The target is complement C1q-like protein 4 from oysters (Ostreidae), possibly a single domain of it.

Target sequence: MQTTEELEAPQFFVEFSRDEFSPRPGQALEFDNILHDNMKSYDAMSGMYTFPLSGMYHVTVTMTVKRSTTMKLELMHNGDVVTSIEENYRGTSSKVISAREGDQLWVRKVNLGGSMLCKHTGFSGYLVSDMHTGMEDT

Starting binder, an 80-residue minibinder: MSASEKLVELADLAHELAIQRGRELGADSRFHGPFARISRSPDYVELAAQARFRVGEDRFVRIRIRLRASADRLDVEVSQ

The site is a face of β-strands and adjoining loops, including target Gln11, Phe13, His58, Val96, Ser124 and Tyr126. The binder meets it with its first helix, a loop and its strands. All structures and changes in binding described here are predictions, not measurements. Changes always refer to the binder, and each mutant is compared with the baseline, the best design so far.

The mutant p.Ser2Thr/p.Phe31Pro/p.Arg37Lys is expected to hurt binding. It yields no reliable pose. Binder Ser2 and Arg37 have little contact to lose, whereas Phe31 rests on target Phe13 and Thr62. Proline removes that ring and constrains the loop, a plausible but unisolated cause.

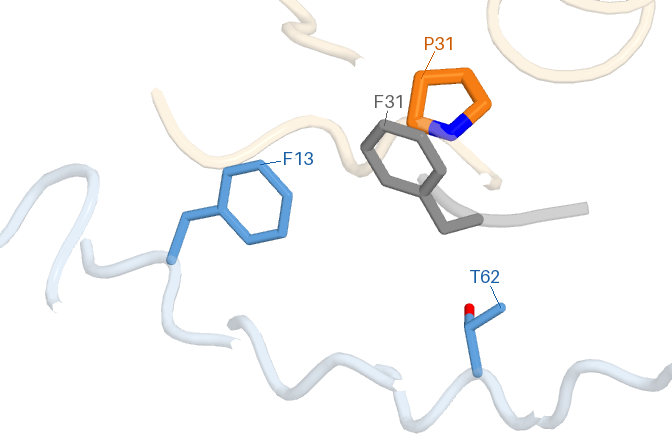
The p.Phe31Pro change near target Phe13 and Thr62, with the old side chain gray, the new one orange and target residues blue. In every panel, a dashed line is a polar contact in that particular model; the text goes by what most predictions agree on, which may be fewer bonds.

With p.Phe31Pro/p.Phe35Leu/p.Arg37Lys, predicted affinity falls sharply. The binder again loses its ring at position 31, and also the one at 35 that lies against target Gln11 and His36. Placement is too uncertain to show what leucine does there.

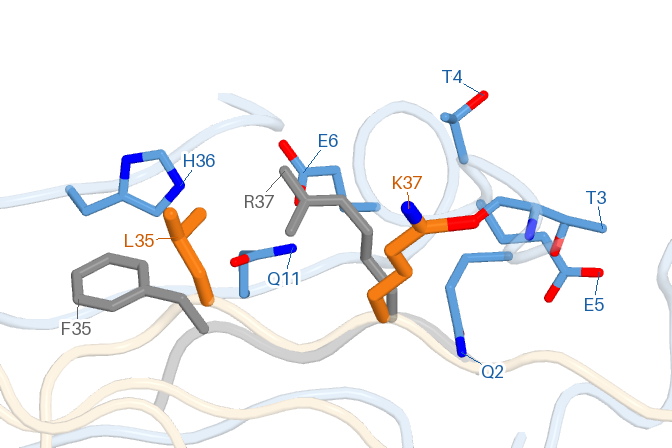
The p.Phe35Leu/p.Arg37Lys changes, with target Gln11, His36 and Gln2 to Glu6.

For p.Arg30Lys/p.His32Leu/p.Phe35Leu/p.Arg37Lys, the modelled interaction gets weaker. In the baseline, binder Arg30 hydrogen-bonds to target Thr62 and Thr92, and binder His32 to target Ser124. These are backbone bonds that the new residues could also make, so they do not explain the result, and no dependable pose emerges.

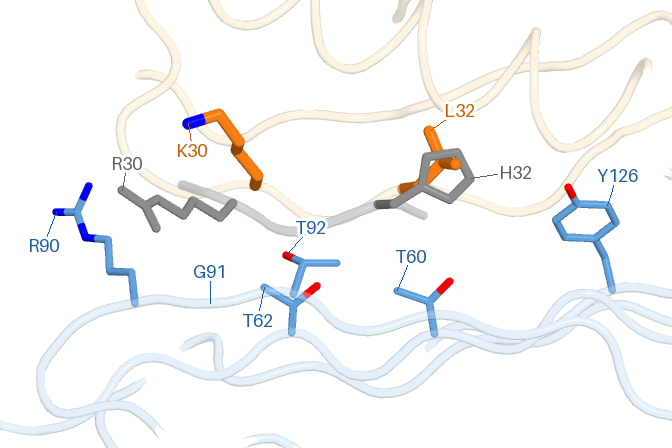
The p.Arg30Lys/p.His32Leu changes near target Thr60, Thr62, Arg90 and Thr92.

The combination p.Ser4Tyr/p.Glu5Gly/p.His32Tyr/p.Arg54Leu is predicted to diminish binding. It replaces the serine bonded to target Ser129 and the arginine paired with target Glu15 and His120, and puts a flexible glycine into the helix. With the complex unresolved, these effects cannot be separated.

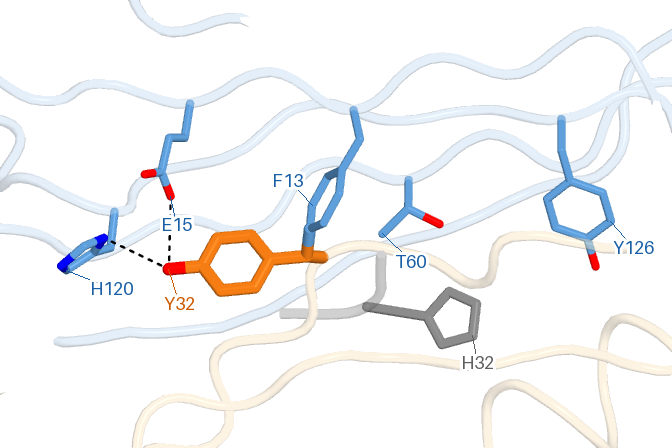
The p.His32Tyr change among target Phe13, Glu15, Thr60, His120 and Tyr126.

Under p.Val8Thr/p.Asp28Asn/p.Gly33Ser/p.Phe35Leu, the modelled interface deteriorates badly. No trustworthy arrangement is found. Threonine brings a hydroxyl to a nonpolar contact with target Val96, asparagine cannot keep the salt bridge to target Arg90, and serine adds bulk near target Phe13 and Ser124. Any of these could contribute.

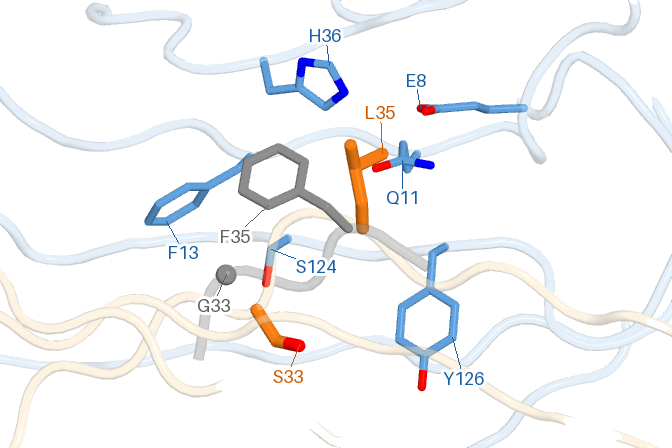
The p.Phe35Leu/p.Gly33Ser changes, laid onto the earlier pose near target Gln11, Phe13, His36 and Ser124.

With p.Ala27Gln/p.Arg30Asn/p.Phe35Leu/p.Ala36Gly, predicted affinity rises sharply. This mutant becomes the baseline. Binder Leu35 keeps the contacts with target Gln11 and His36 and adds Phe13, so leucine fits here despite its presence in earlier setbacks. Binder Gly36 retains the backbone bond to target Gln11 but leaves Tyr126. Binder Asn30 loses the bonds to target Thr62 and Thr92, and Gln27 makes no lasting contact. The strand may sit better, but no single change can be credited.

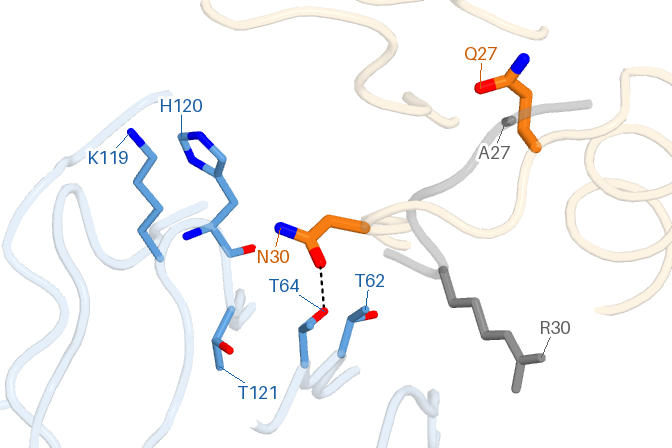
The p.Arg30Asn/p.Ala27Gln changes near target Thr62, Lys119 and His120, with the old binder laid onto the new pose.

The mutant p.Val8Tyr/p.Ala11Asn/p.Tyr44Leu is expected to hurt binding severely. Binder Val8 nestles against target Met56 and Val96, and binder Ala11 against target His58 and Val128, while Tyr44 is peripheral. Larger, more polar side chains may crowd this helix face, though the model cannot place the mutant reliably.

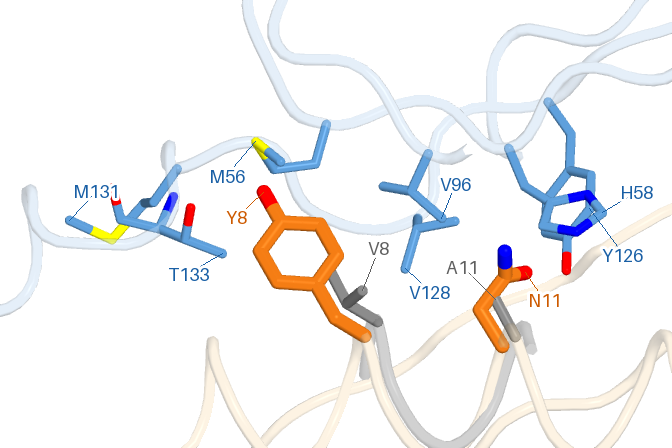
The p.Val8Tyr/p.Ala11Asn changes, laid onto the earlier pose near target Met56, His58, Val96 and Val128.

For p.Asp12Ala/p.Arg37Asn/p.Arg40Met, the modelled interaction gets much weaker. The binding mode becomes uncertain. Binder Asp12 and Arg37 only graze the target, but Arg40 has a backbone bond with target Glu5 and a salt bridge with Asp130. Neutral methionine cannot form that bridge, making it the likeliest cause.

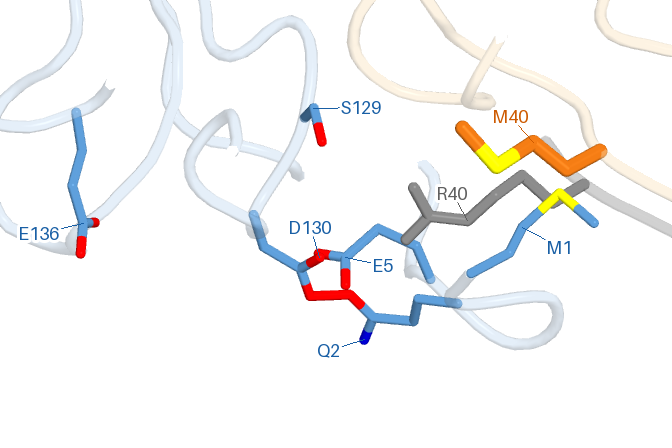
The p.Arg40Met change near target Glu5, Ser129 and Asp130.

Predicted affinity falls with p.His15Ser/p.Tyr44Phe/p.Phe60Asp. Binder Ser15 trades packing on target His58 and Ser94 for a hydrogen bond to His58. Binder Asp60 gives up the aromatic contact with target Phe13, and Phe44 stays clear of the target. The helix also loses its hold on target Met131, Thr133 and Glu136. The new bond apparently does not offset these losses.

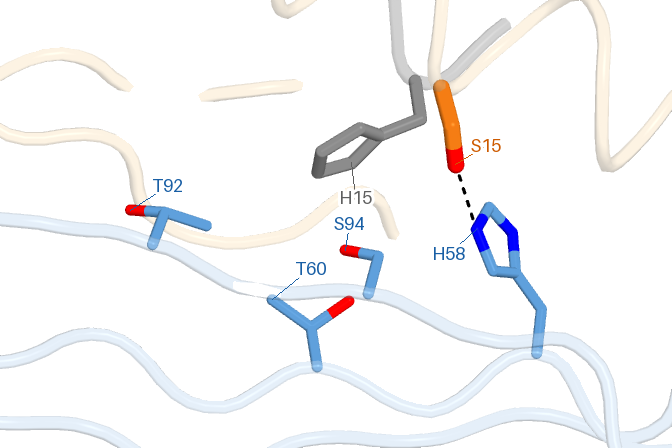
The p.His15Ser change near target His58, Thr60, Thr92 and Ser94.

On its own, p.Arg40Glu is predicted to diminish binding. Glutamate loses the links to target Glu5 and Asp130, and the binder shifts. Its His15 gains packing on target Thr92, but its Ser2 and Ser4 lose hydrogen bonds to the target's C-terminal stretch. Position 40 appears to need a positive charge opposite target Asp130.

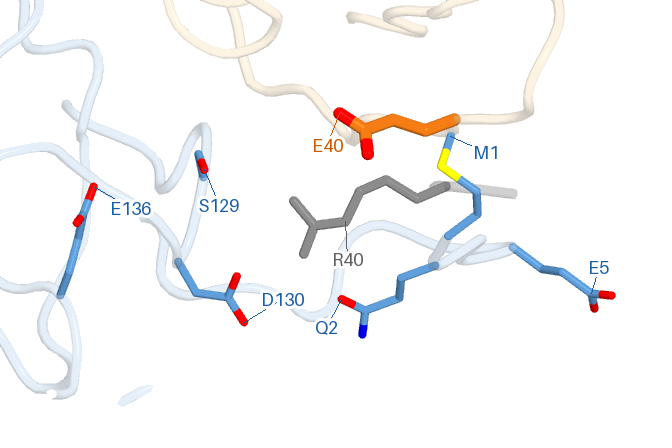
The p.Arg40Glu change near target Glu5, Ser129, Asp130 and Glu136.

With p.Gln50Val, the modelled interface improves. The change is carried forward, although contacts do not explain it. Neither residue touches the target steadily, and binder Ser2 and Asp28 lose their hydrogen bond to target Glu136 and salt bridge to Arg90, respectively. Valine favors β-structure and may steady the binder's second strand.

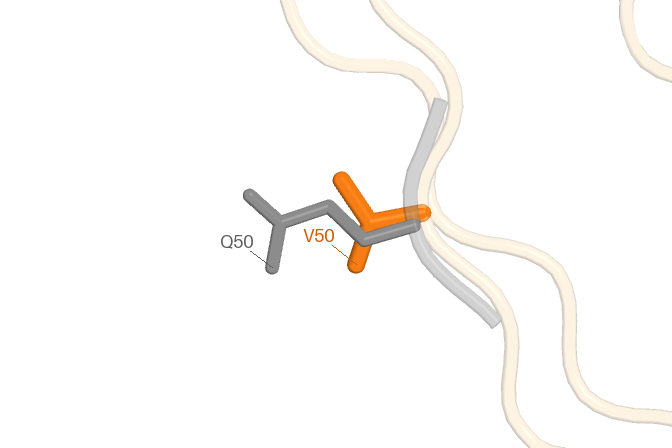
The p.Gln50Val change, with no target residue close enough to be drawn.

The single change p.Leu47Val makes the modelled interaction far weaker. Leucine in the binder's second strand lies against target Tyr126, which the shorter valine hardly reaches. Lost nonpolar packing probably contributes in this baseline.

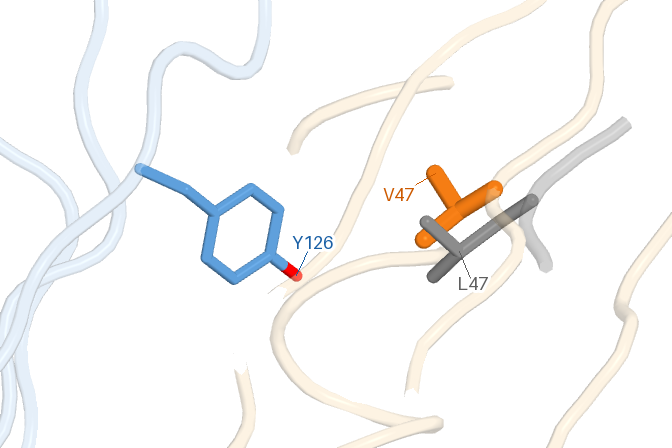
The p.Leu47Val change beside target Tyr126.

The mutant p.His15Asp/p.His32Leu/p.Ile38Ser is expected to help binding. It becomes the baseline. Binder Asp15 leaves target Ser94 but both packs against and hydrogen-bonds to His58. Binder Leu32 extends its contact from target Phe13 to Thr62, and binder Ser38 replaces packing on target Val128 with a bond to its backbone. These gains may share the credit. Binder Ser4 also reaches target Thr133, while Ala11 leaves target His58 and Leu47 leaves target Tyr126, so that last contact is not always required.

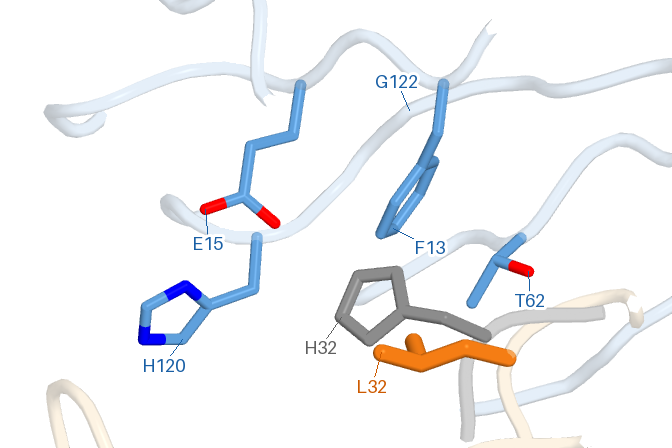
The p.His32Leu change among target Phe13, Glu15, Thr62, His120 and Gly122.

The combination p.Pro34Ala/p.Arg37Lys/p.Ala48Asn is predicted to boost binding. All three changes are kept. Binder Pro34 only skims the target, whereas Ala34 makes a backbone hydrogen bond to target Ser124. Alanine supplies the amide hydrogen that proline lacks, a plausible though unisolated reason. Binder Lys37 remains marginal and Asn48 makes no stable contact. In the binder loop, Ser29 and Phe31 gain backbone bonds to target Arg90, and Phe31 settles on target Thr60.

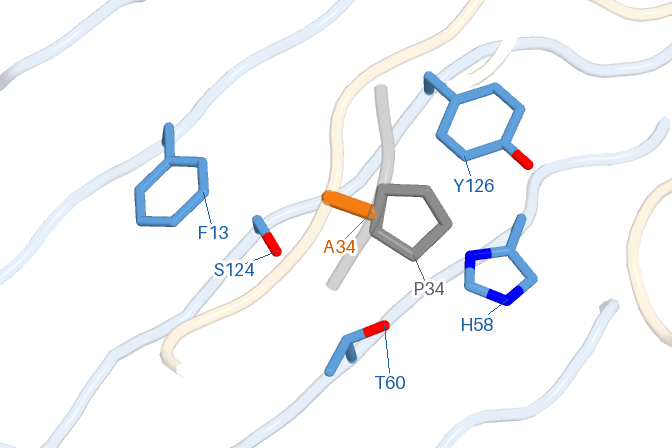
The p.Pro34Ala change near target Phe13, His58, Thr60, Ser124 and Tyr126.

With p.Asn30Asp/p.Phe31Glu/p.Gly36Leu/p.Arg40Leu, the modelled interface deteriorates markedly. No credible pose remains. Binder Asn30 has little contact to lose, but glutamate replaces the ring on target Thr60 and Thr92, Leu36 adds bulk beside target Gln11, and Leu40 cannot keep the side-chain pairing with target Asp130. Several changes may contribute.

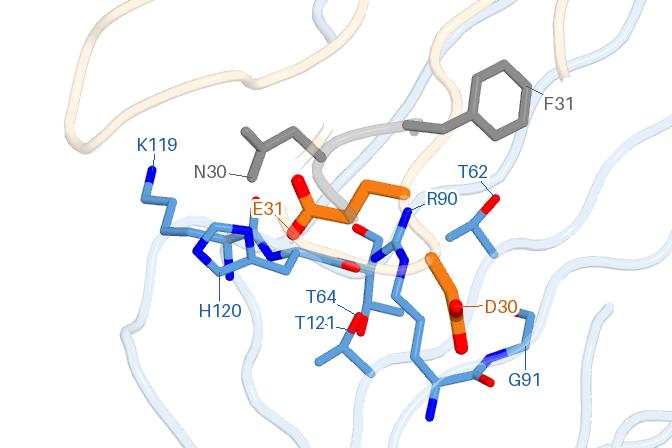
The p.Phe31Glu/p.Asn30Asp changes, laid onto the earlier pose near target Thr62, Arg90, Lys119 and His120.

Predicted affinity is essentially unchanged by p.Ser2Thr/p.Ala49Thr/p.Arg54Val, and the baseline stays. Binder Thr2 remains out of contact, while Thr49 packs more closely on target Tyr126. Binder Val54 loses the salt bridge to target Glu15 and the contacts with Lys119, including an unfavorable approach of like charges. Contacts around the binder loop also rearrange, and gains and losses may cancel.

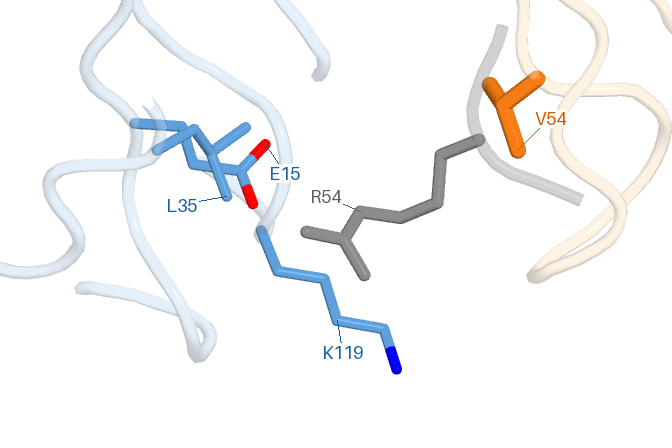
The p.Arg54Val change near target Glu15, Leu35 and Lys119.

For p.Glu5Gln/p.Ala34Ser/p.Leu35Arg/p.Arg40Phe, predicted affinity falls steeply. The complex is no longer well defined. Binder Gln5 and Ser34 could in principle keep their predecessors' contacts with target Thr133 and Ser124. More suspect are the charge placed against target Phe12 and Phe13, where leucine packed, and the loss of the arginine facing target Ser129 and Asp130.

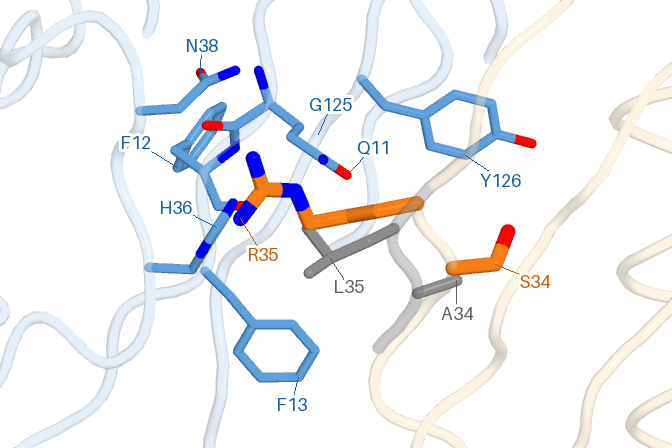
The p.Leu35Arg/p.Ala34Ser changes, laid onto the earlier pose near target Gln11, Phe12, Phe13 and His36.

The best design is therefore the baseline reached with p.Pro34Ala/p.Arg37Lys/p.Ala48Asn, which retains the earlier accepted changes. Its interface is modelled with confidence, and its predicted binding is far stronger than that of the start.

Final binder sequence: MSASEKLVELADLADELAIQRGRELGQDSNFLGALGKSSRSPDYVELNAVARFRVGEDRFVRIRIRLRASADRLDVEVSQ

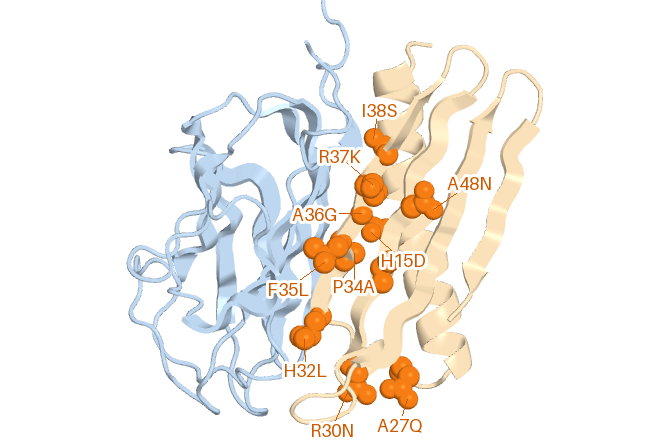
The final complex, with the target pale blue, the binder pale orange and side chains that differ from the start as orange spheres.

Against this target, the predictions favor a binder strand whose backbone bonds to target Thr62, Ser124 and Gln11 through positions 32, 34 and 36. The best design has small residues at 34 and 36, leucines at 32 and 35 against target Phe13, and Phe31 on target Thr60 and Thr92. Its helix presents compact, nonpolar Val8 and Ala11 to target Met56, Val96 and Val128. Binder Ser4, Asp15 and Ser38 supply hydrogen bonds to target Ser129, His58 and the Val128 backbone, respectively.

Single changes give the firmest evidence, favoring arginine over glutamate at binder position 40, leucine over valine at 47, and valine over glutamine at 50. Every mutant lacking Arg40 is predicted to bind less well, whereas the salt bridge from binder Arg54 appears negotiable. On the weaker evidence of combined changes, the predictions favor avoiding bulky or polar residues at binder positions 8 and 11, proline at 31 or 34, charge at 31, 35 or 60, and a large side chain at 36.